Side-chain edits in a nanobody against a plant protein kinase

The target was a protein kinase domain-containing protein from Mesangiospermae: MHYMAPEARMAAHKLSPKCDVYSFGIVLLEMLTGRTPDNGGINSDGKGLESFVRKAFRQRRPLTEIIDPMLLQEVHAKKQVVRAFHIALNCTELDPEVRPKMRLVSDSLDRI

The starting nanobody, numbered sequentially along the chain like the target, was: QVQLQESGGGLVMTGGSLRLSCAVSGRTFDIDFNAWFRQAPGKEREFVSGMLPVLGITYSADSVKDRFTISRDKTKNTVYLQMNSLKPEDTAVYYCAARGFGYTRSPKSASSYYYWGQGTQVTVSS

Modelled complex:
């Protein structure tokens, strides 16, 4: 359930296409960090990979501690990885209305 | 570390237009949402319009959504609010705000923002 959007877990069980955008954002964070959602949750206050990544940025931890080192081998990869983190974190916005639509996410990633 | 400076406010007649500018300087790497808020006399600050700077997606309050447009010029590091079809109810101090990485509160809530400009007055007369 670590890929499930917060609103989908509530008693009202509100499902929407924005729930899929959230799940995609978690997958993208997994790819960017090389961490699984459960592993990130174990290493944080139990809130999962999204919470771990946001906390790390809030604490201004070096990107080398967050990013999968294999992604840092290319000079261009740093800018692309930062841009991809922005997209992933936008996909995991708490408010579903703020999350982008999936087509825009896909198009934006193709242009990275 | 981020500084915001608004400009472009003033007096305008009902039905008129204004464009507000917000010059953004400092460490902009961490900015994940740019927004405009406004505060009318005796009221709390309210969300007007905002955008995700990387994806370029914009959001507007229902009361302004067909009249106001937020945009960003990457080369000038400037955020704009184009305000058309202005009404007396739009009279307020307008504030530019920026949210950094790691904050999870809704970008439509003023409490999500650490960086604020000083504000620019917009007055719409009959």
């Amino acid at each position: 359930m670590h890929y499930m959007a917060p609103e989908a877990r509530m008693a009202a069980h509100k499902l929407s296409p924005k729930c899929d955008v959230y799940s995609f954002g978690i997958v993208l964070l997994e790819m960017l960090t090389g961490r699984t959602p459960d592993n990130g949750g174990i290493n944080s206050d139990g809130k999962g990979l999204e919470s771990f990544v946001r906390k790390a940025f809030r604490q201004r931890r070096p990107l080398t501690e967050i990013i999968d080192p294999m992604l840092l081998q290319e000079v261009h990869a740093k800018k692309q990885v930062v841009r991809a983190f922005h997209i992933a974190l936008n996909c995991t916005e708490l408010d579903p209305e703020v999350r982008p639509k999936m087509r825009l996410v896909s198009d934006s990633l193709d242009r990275i | 570390q981020v500084q915001l400076q608004e400009s472009g406010g003033g007096l305008v007649m009902t039905g008129g237009s204004l464009r507000l500018s917000c010059a953004v300087s400092g460490r902009t790497f961490d900015i994940d949402f740019n927004a405009w808020f406004r505060q009318a006399p005796g009221k709390e600050r309210e969300f007007v319009s905002g955008m995700l700077p990387v994806l370029g997606i914009t959001y507007s309050a229902d009361s302004v959504k067909d009249r106001f447009t937020i945009s960003r010029d990457k080369t000038k590091n400037t955020v704009y609010l184009q305000m058309n079809s202005l009404k007396p109810e739009d009279t307020a101090v307008y504030y530019c705000a920026a949210r950094g990485f790691g904050y999870t509160r809704s970008p439509k809530s003023a409490s999500s923002y650490y960086y604020w400009g000083q504000g620019t007055q917009v007055t719409v007369s009959s």

All structures and effects on binding described here were computed, and none was measured.

Asp30→Tyr + Arg105→Leu was predicted to impair binding relative to the starting design, the first incumbent. The binder's Asp30, in CDR1, had only grazed target Arg60, and its Arg105, in CDR3, had no steady partner. The variant could not be placed confidently on the target, and these sparse contacts did not explain why.

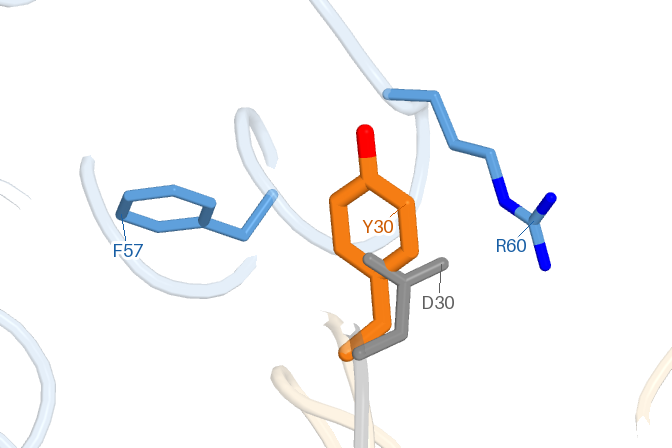
Asp30→Tyr near target Phe57 and Arg60, with the old side chain gray, the new one orange and target residues blue. The close-ups each come from a single predicted structure, whose polar contacts are dashed; the text follows the consensus of the predictions, so the two can differ.

Asp30→Tyr + Val54→Ile also ranked lower. Val54, in CDR2, had rested against His86 on a target helix. Isoleucine keeps valine's branching and adds a carbon, which may have crowded that spot, but the variant's placement was uncertain and the two edits could not be separated.

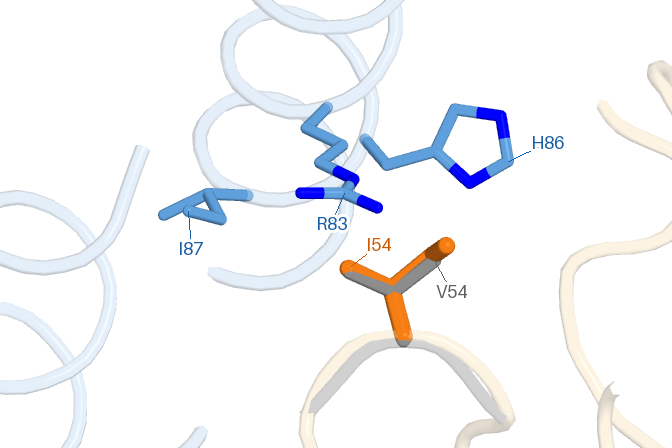
Val54→Ile beside target Arg83, His86 and Ile87.

Phe29→Leu + Asp32→Asn, both in CDR1, brought a predicted loss. Phe29 had packed against target Val82, while Asp32 sat near the similarly charged target Glu93. A neutral amide should ease such repulsion, yet no dependable binding geometry emerged to show a benefit.

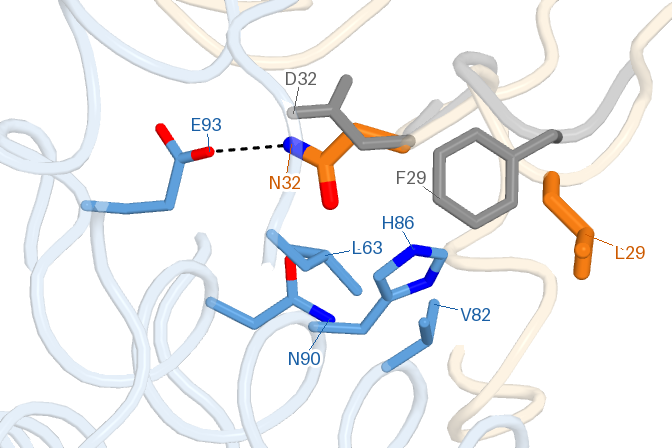
Phe29→Leu + Asp32→Asn with target Val82, His86, Asn90 and Glu93.

Arg27→Tyr + Phe33→Tyr came out behind in the prediction. The first edit removed a positive charge near target Arg60, and the second added a hydroxyl to a CDR1 ring that just brushed target Val98. The variant had no reliable placement. Once more, an edit pair that removed a like charge had not helped.

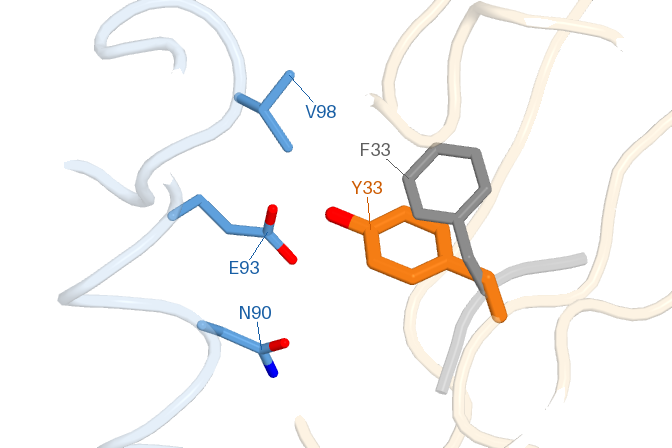
Phe33→Tyr near target Asn90, Glu93 and Val98.

Asp32→Asn + Gly102→Met was predicted to weaken binding. Gly102, in CDR3, had formed a backbone hydrogen bond to target Arg58. Glycine permits close approaches and backbone angles that other residues resist, so methionine may have disturbed the loop, although the model was too uncertain to show this.

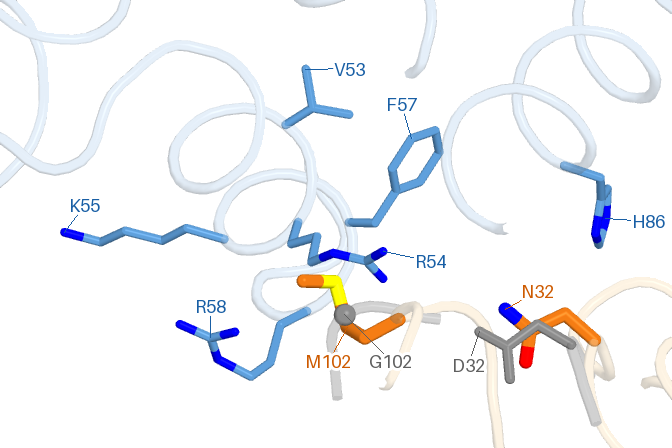
Asp32→Asn + Gly102→Met laid onto the earlier design's pose, with target Arg54, Phe57, Arg58 and His86.

With Leu52→Phe + Ser106→Tyr, the design ranked lower. Leu52, in CDR2, had lain against target Asn90, and Ser106, in CDR3, had scarcely reached target Asp95. Both edits introduced bulky rings that may have been hard to accommodate, and the variant found no convincing position on the target.

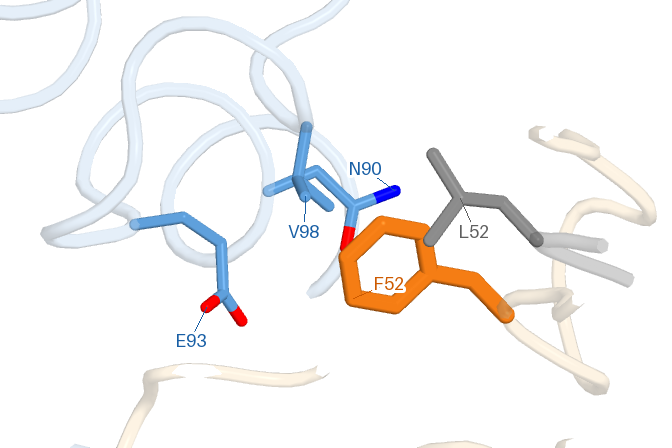
Leu52→Phe near target Asn90, Glu93 and Val98.

Phe29→Leu + Phe101→Leu produced a large predicted gain and became the incumbent. In CDR3, Leu101 kept the contacts that phenylalanine had made with target Phe57, His86 and Leu89. Leu29 gave up the packing on target Val82, while its backbone formed a hydrogen bond to target His86. Elsewhere, the binder's Val54 reached target Ile87, and its Tyr103 gained a backbone hydrogen bond to target Arg54.

Leucine is hydrophobic but smaller and more flexible than phenylalanine, so the loops may have settled more closely against the helices. Phe29→Leu had already appeared in a losing pair, but neither edit was tested alone, and the credit belonged to the combination.

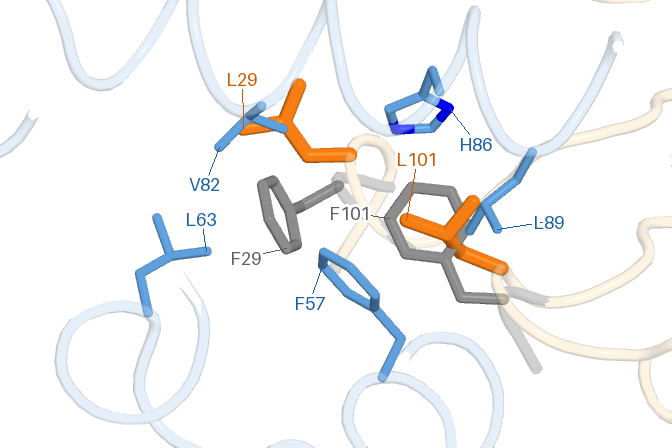
Phe29→Leu + Phe101→Leu with target Phe57, Val82, His86 and Leu89.

Asp30→Ala + Leu52→Arg fell behind the new incumbent in the prediction. In that incumbent, Asp30 formed a salt bridge with target Arg60, whereas alanine merely brushed target His86. Arg52 kept the packing against target Asn90 and added a salt bridge to target Glu93. Exchanging one ion pair for another thus brought no advantage, perhaps because burying part of an arginine costs favorable interactions with water.

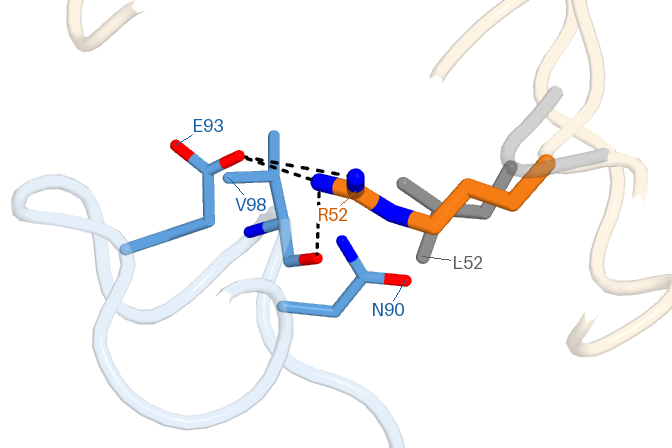
Leu52→Arg with target Asn90, Glu93 and Val98.

Arg105→Leu + Ser106→Arg was predicted to impair binding. Unlike the unengaged arginine it replaced, Leu105 packed against target Val98 and made a backbone hydrogen bond to target Glu93. Arg106 found no steady partner, where serine had grazed target Asp95. Meanwhile, the binder's Tyr59 lost its packing on target Val98, its Thr104 left target Arg54, and its Arg99 came near that same positive residue. The new contacts seemed to come at the expense of established ones.

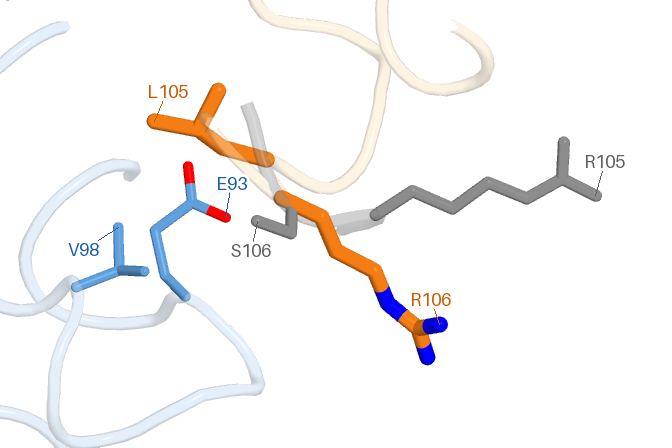
Arg105→Leu + Ser106→Arg near target Glu93 and Val98, with the old binder laid onto the new pose.

Asp32→Asn + Val54→Ile caused a large predicted loss. Asp32 still lay near target Glu93 in the incumbent, and Val54 now packed against both His86 and Ile87 of the target. The variant could not be positioned reliably. Both variants containing Ile54 had now lost, consistent with limited room there, but Asn32 had also appeared only in losing pairs so far.

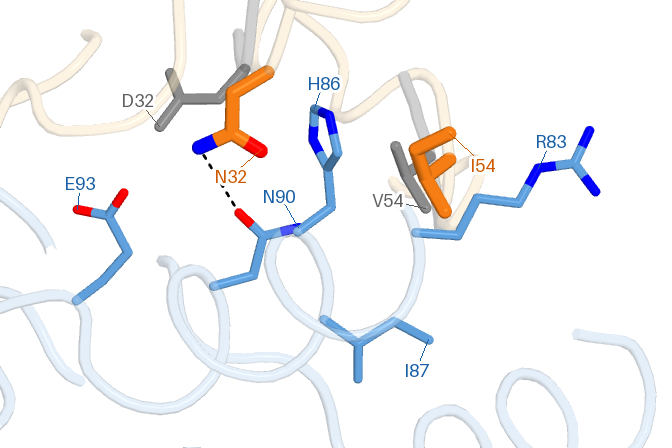
Asp32→Asn + Val54→Ile with target His86, Ile87, Asn90 and Glu93.

Leu52→Asn + Tyr103→Arg ranked far lower. Asn52 hardly reached target Asn90, against which leucine had packed. Arg103 retained the backbone hydrogen bond to target Arg54 but lost the tyrosine's packing on target Arg58. An aromatic ring can lie along an arginine side chain, whereas another arginine brings positive charge to an already positive patch. That may have contributed, alongside other losses that included the salt bridge from binder Asp30 to target Arg60.

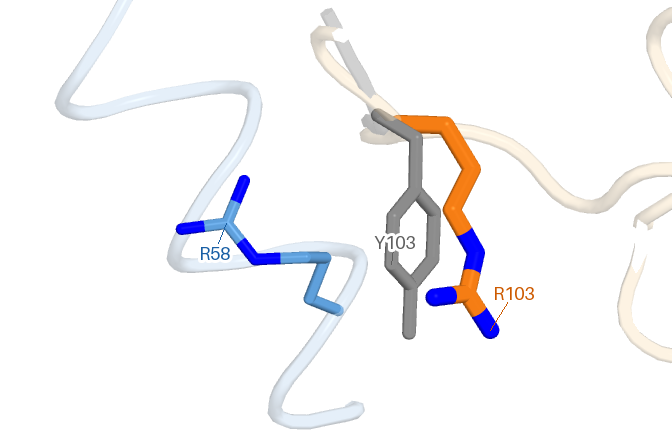
Tyr103→Arg beside target Arg58.

For Val54→Gln + Arg99→His, the predicted loss was large, and no trustworthy placement was found. Glutamine put a longer, polar side chain where valine had packed against target His86 and Ile87. Histidine, shorter and mostly uncharged, would be a poor substitute in the salt bridge from CDR3 Arg99 to target Glu93. Either edit could have been responsible.

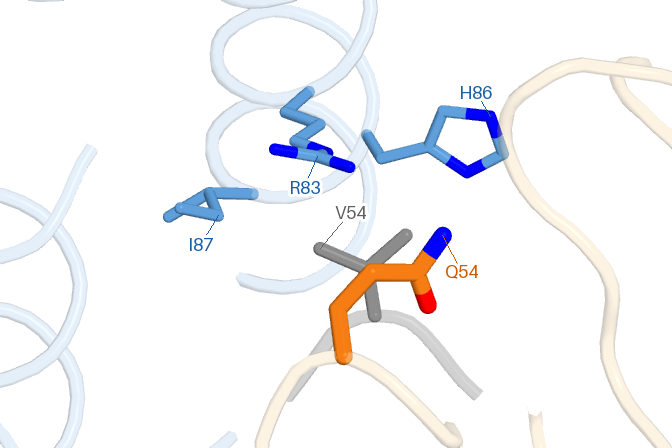
Val54→Gln laid onto the earlier design's pose, with target Arg83, His86 and Ile87.

Ile57→Thr + Gly100→Leu was predicted to improve binding and was carried forward in the new incumbent. In CDR2, Ile57 had packed against target Pro100 and Leu104, which the smaller threonine only skimmed, while the neighboring binder Leu55 gained packing on target Leu104. Binder position 100, in CDR3, had no steady target contact before or after, and the salt bridge from Asp30 to target Arg60 disappeared. The contacts did not clearly explain the gain. Threonine may have made room for Leu55, or Leu100 may have restrained its loop.

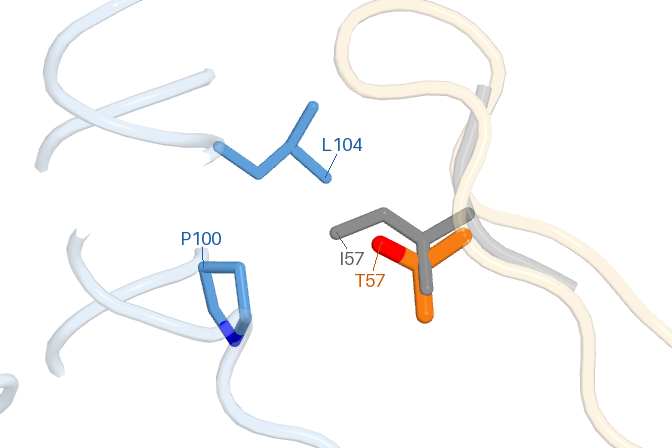
Ile57→Thr beside target Pro100 and Leu104.

Leu52→Asn + Thr104→Pro came out behind in the prediction. This time Asn52 formed a hydrogen bond with target Asn90 in place of leucine's packing, and CDR3 position 104 shifted its contact from target Arg54 to Arg58. The binder's Arg27, Leu29 and Val54 lost their packing on target Arg60, Lys79 and Ile87, respectively. Proline constrains the backbone and may have shifted the binder's fit more than a new hydrogen bond could repay.

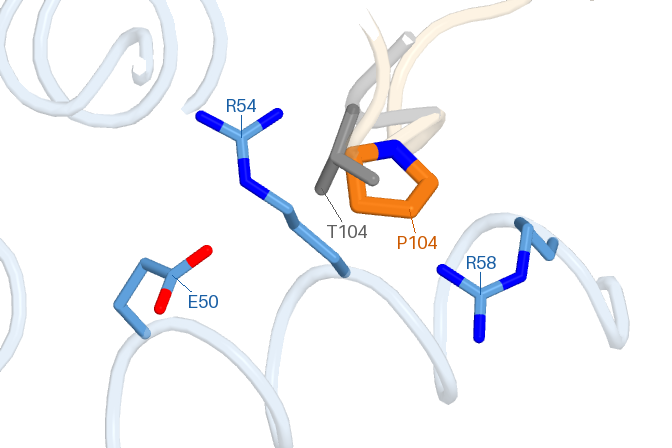
Thr104→Pro with target Glu50, Arg54 and Arg58.

Asp30→Tyr + Asp32→Asn left predicted binding about the same, and the incumbent stayed. Tyr30 packed against target Phe57 and Val82, where aspartate had only grazed target His86. Asn32 removed the like charge near target Glu93 and formed hydrogen bonds with target His86 and Asn90. These chemically sensible contacts yielded no net gain, for reasons the model did not reveal. The result did show that both edits could be tolerated in this design.

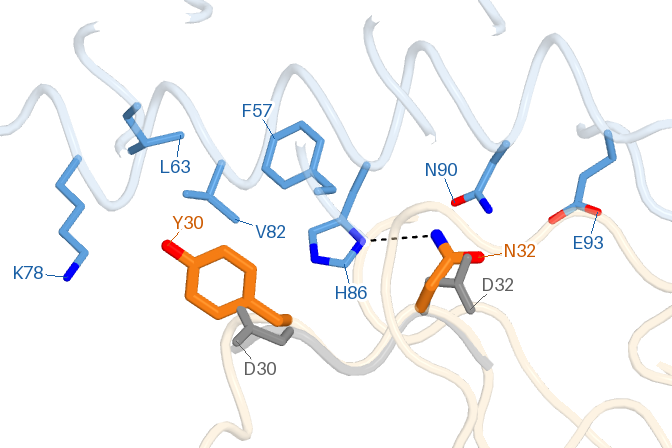
Asp30→Tyr + Asp32→Asn with target Phe57, Val82, His86, Asn90 and Glu93.

Asp30→Tyr + Arg105→Leu, now applied to this incumbent, ranked about level with it and was not kept. Tyr30 lay against target Phe57, Lys78 and Val82, while Leu105, like the arginine before it, had no steady partner. The same pair had ranked lower on the starting design, so its predicted effect depended on the rest of the binder.

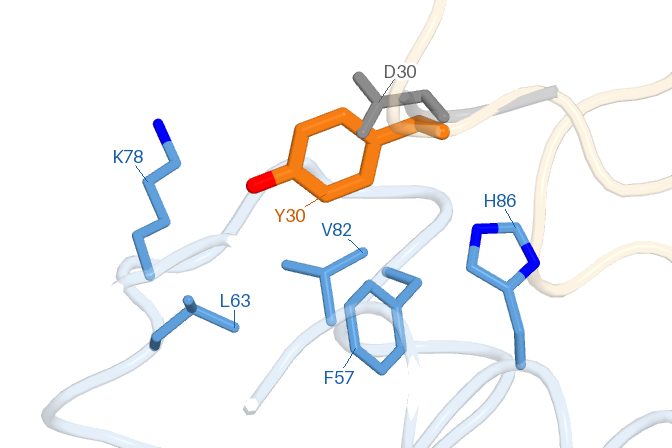
Asp30→Tyr with target Phe57, Lys78, Val82 and His86.

Tyr59→Ala + Thr104→Ile was predicted to impair binding greatly. Tyr59, in CDR2, had both packed against target Val98 and formed a hydrogen bond to its backbone, whereas alanine barely reached it. Ile104 kept threonine's contact with target Arg54. The binder's Phe33 and Leu52 picked up packing on target Val98, but its Arg27 and Val54 lost packing on target Arg60 and Ile87. Removing the tyrosine was the likelier cause, though it was not isolated.

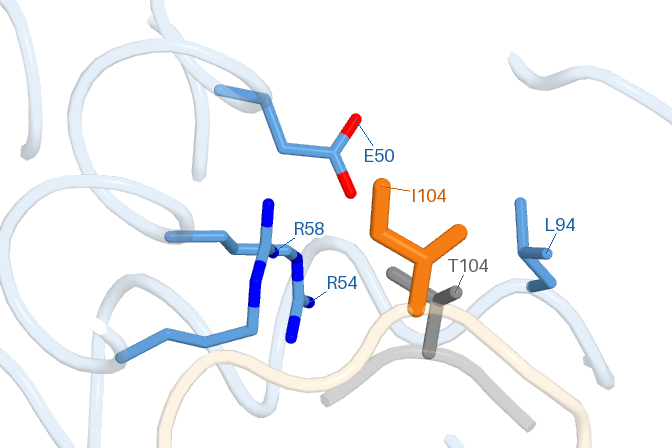
Thr104→Ile with target Glu50, Arg54, Arg58 and Leu94.

Leu52→Glu + Leu101→Thr ranked far lower and had no dependable placement. Glutamate replaced the leucine against target Asn90, bringing negative charge to the neighborhood of target Glu93. Threonine was probably too short and polar to replace Leu101 against target Phe57, His86 and Leu89. Both edits removed hydrophobic packing, and their shares of the loss were unknown.

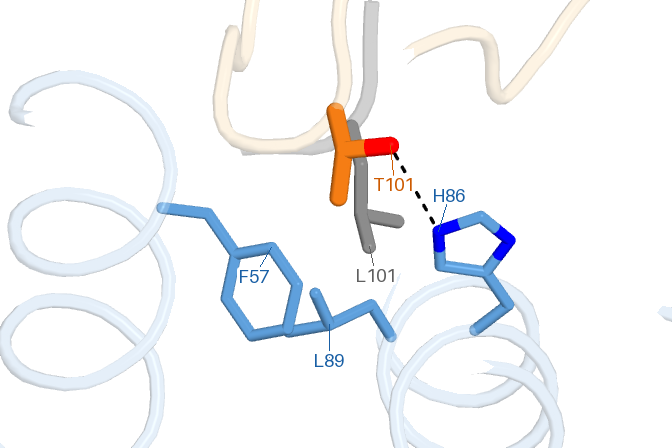
Leu101→Thr with target Phe57, His86 and Leu89.

The best design overall carried Phe29→Leu + Ile57→Thr + Gly100→Leu + Phe101→Leu. It ranked far higher than the start in predicted binding, although its modelled interface was only moderately confident. Its sequence was: QVQLQESGGGLVMTGGSLRLSCAVSGRTLDIDFNAWFRQAPGKEREFVSGMLPVLGTTYSADSVKDRFTISRDKTKNTVYLQMNSLKPEDTAVYYCAARLLGYTRSPKSASSYYYWGQGTQVTVSS

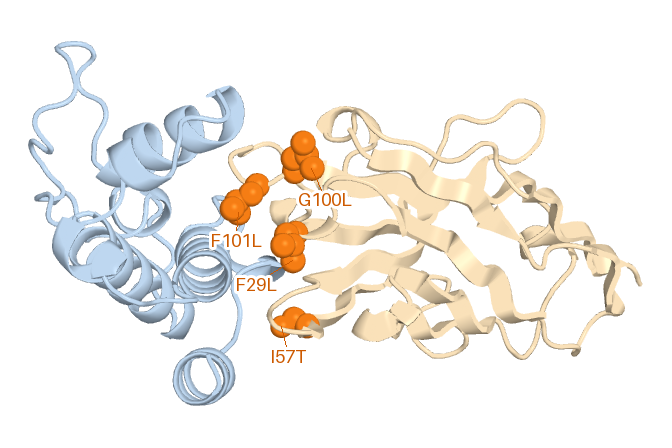
The final complex, with the target pale blue, the binder pale orange and side chains that differ from the start as orange spheres.

On this target, the predictions favored moderately sized hydrophobic side chains against the helices. Binder Leu101 met target Phe57, His86 and Leu89, and ranked higher than phenylalanine when paired with Leu29, which lay against target Lys79. In CDR2, Leu52 rested on target Asn90, Val54 on target Arg83, His86 and Ile87, and Leu55 on target Ile87, Asn90, Pro100 and Leu104. The smaller Thr57 was favored together with Leu100.

Around this packing, the favored design kept Tyr59 and Pro107 on target Val98, and salt bridges from Arg99 and Lys108 to target Glu93 and Glu97, respectively. Its Gly102, aromatic Tyr103 and Thr104 met target Arg54 and Arg58 through backbone hydrogen bonds and packing.

The predictions argued against aromatic, polar or charged replacements for binder Leu52, larger residues at 54 and 102, a short polar residue at 101, and giving up Tyr59, Arg99, Tyr103 or Thr104. Because every edit came in a pair, these preferences remained inferences. Adding contacts or removing like charges in CDR1 was not enough to produce a predicted gain.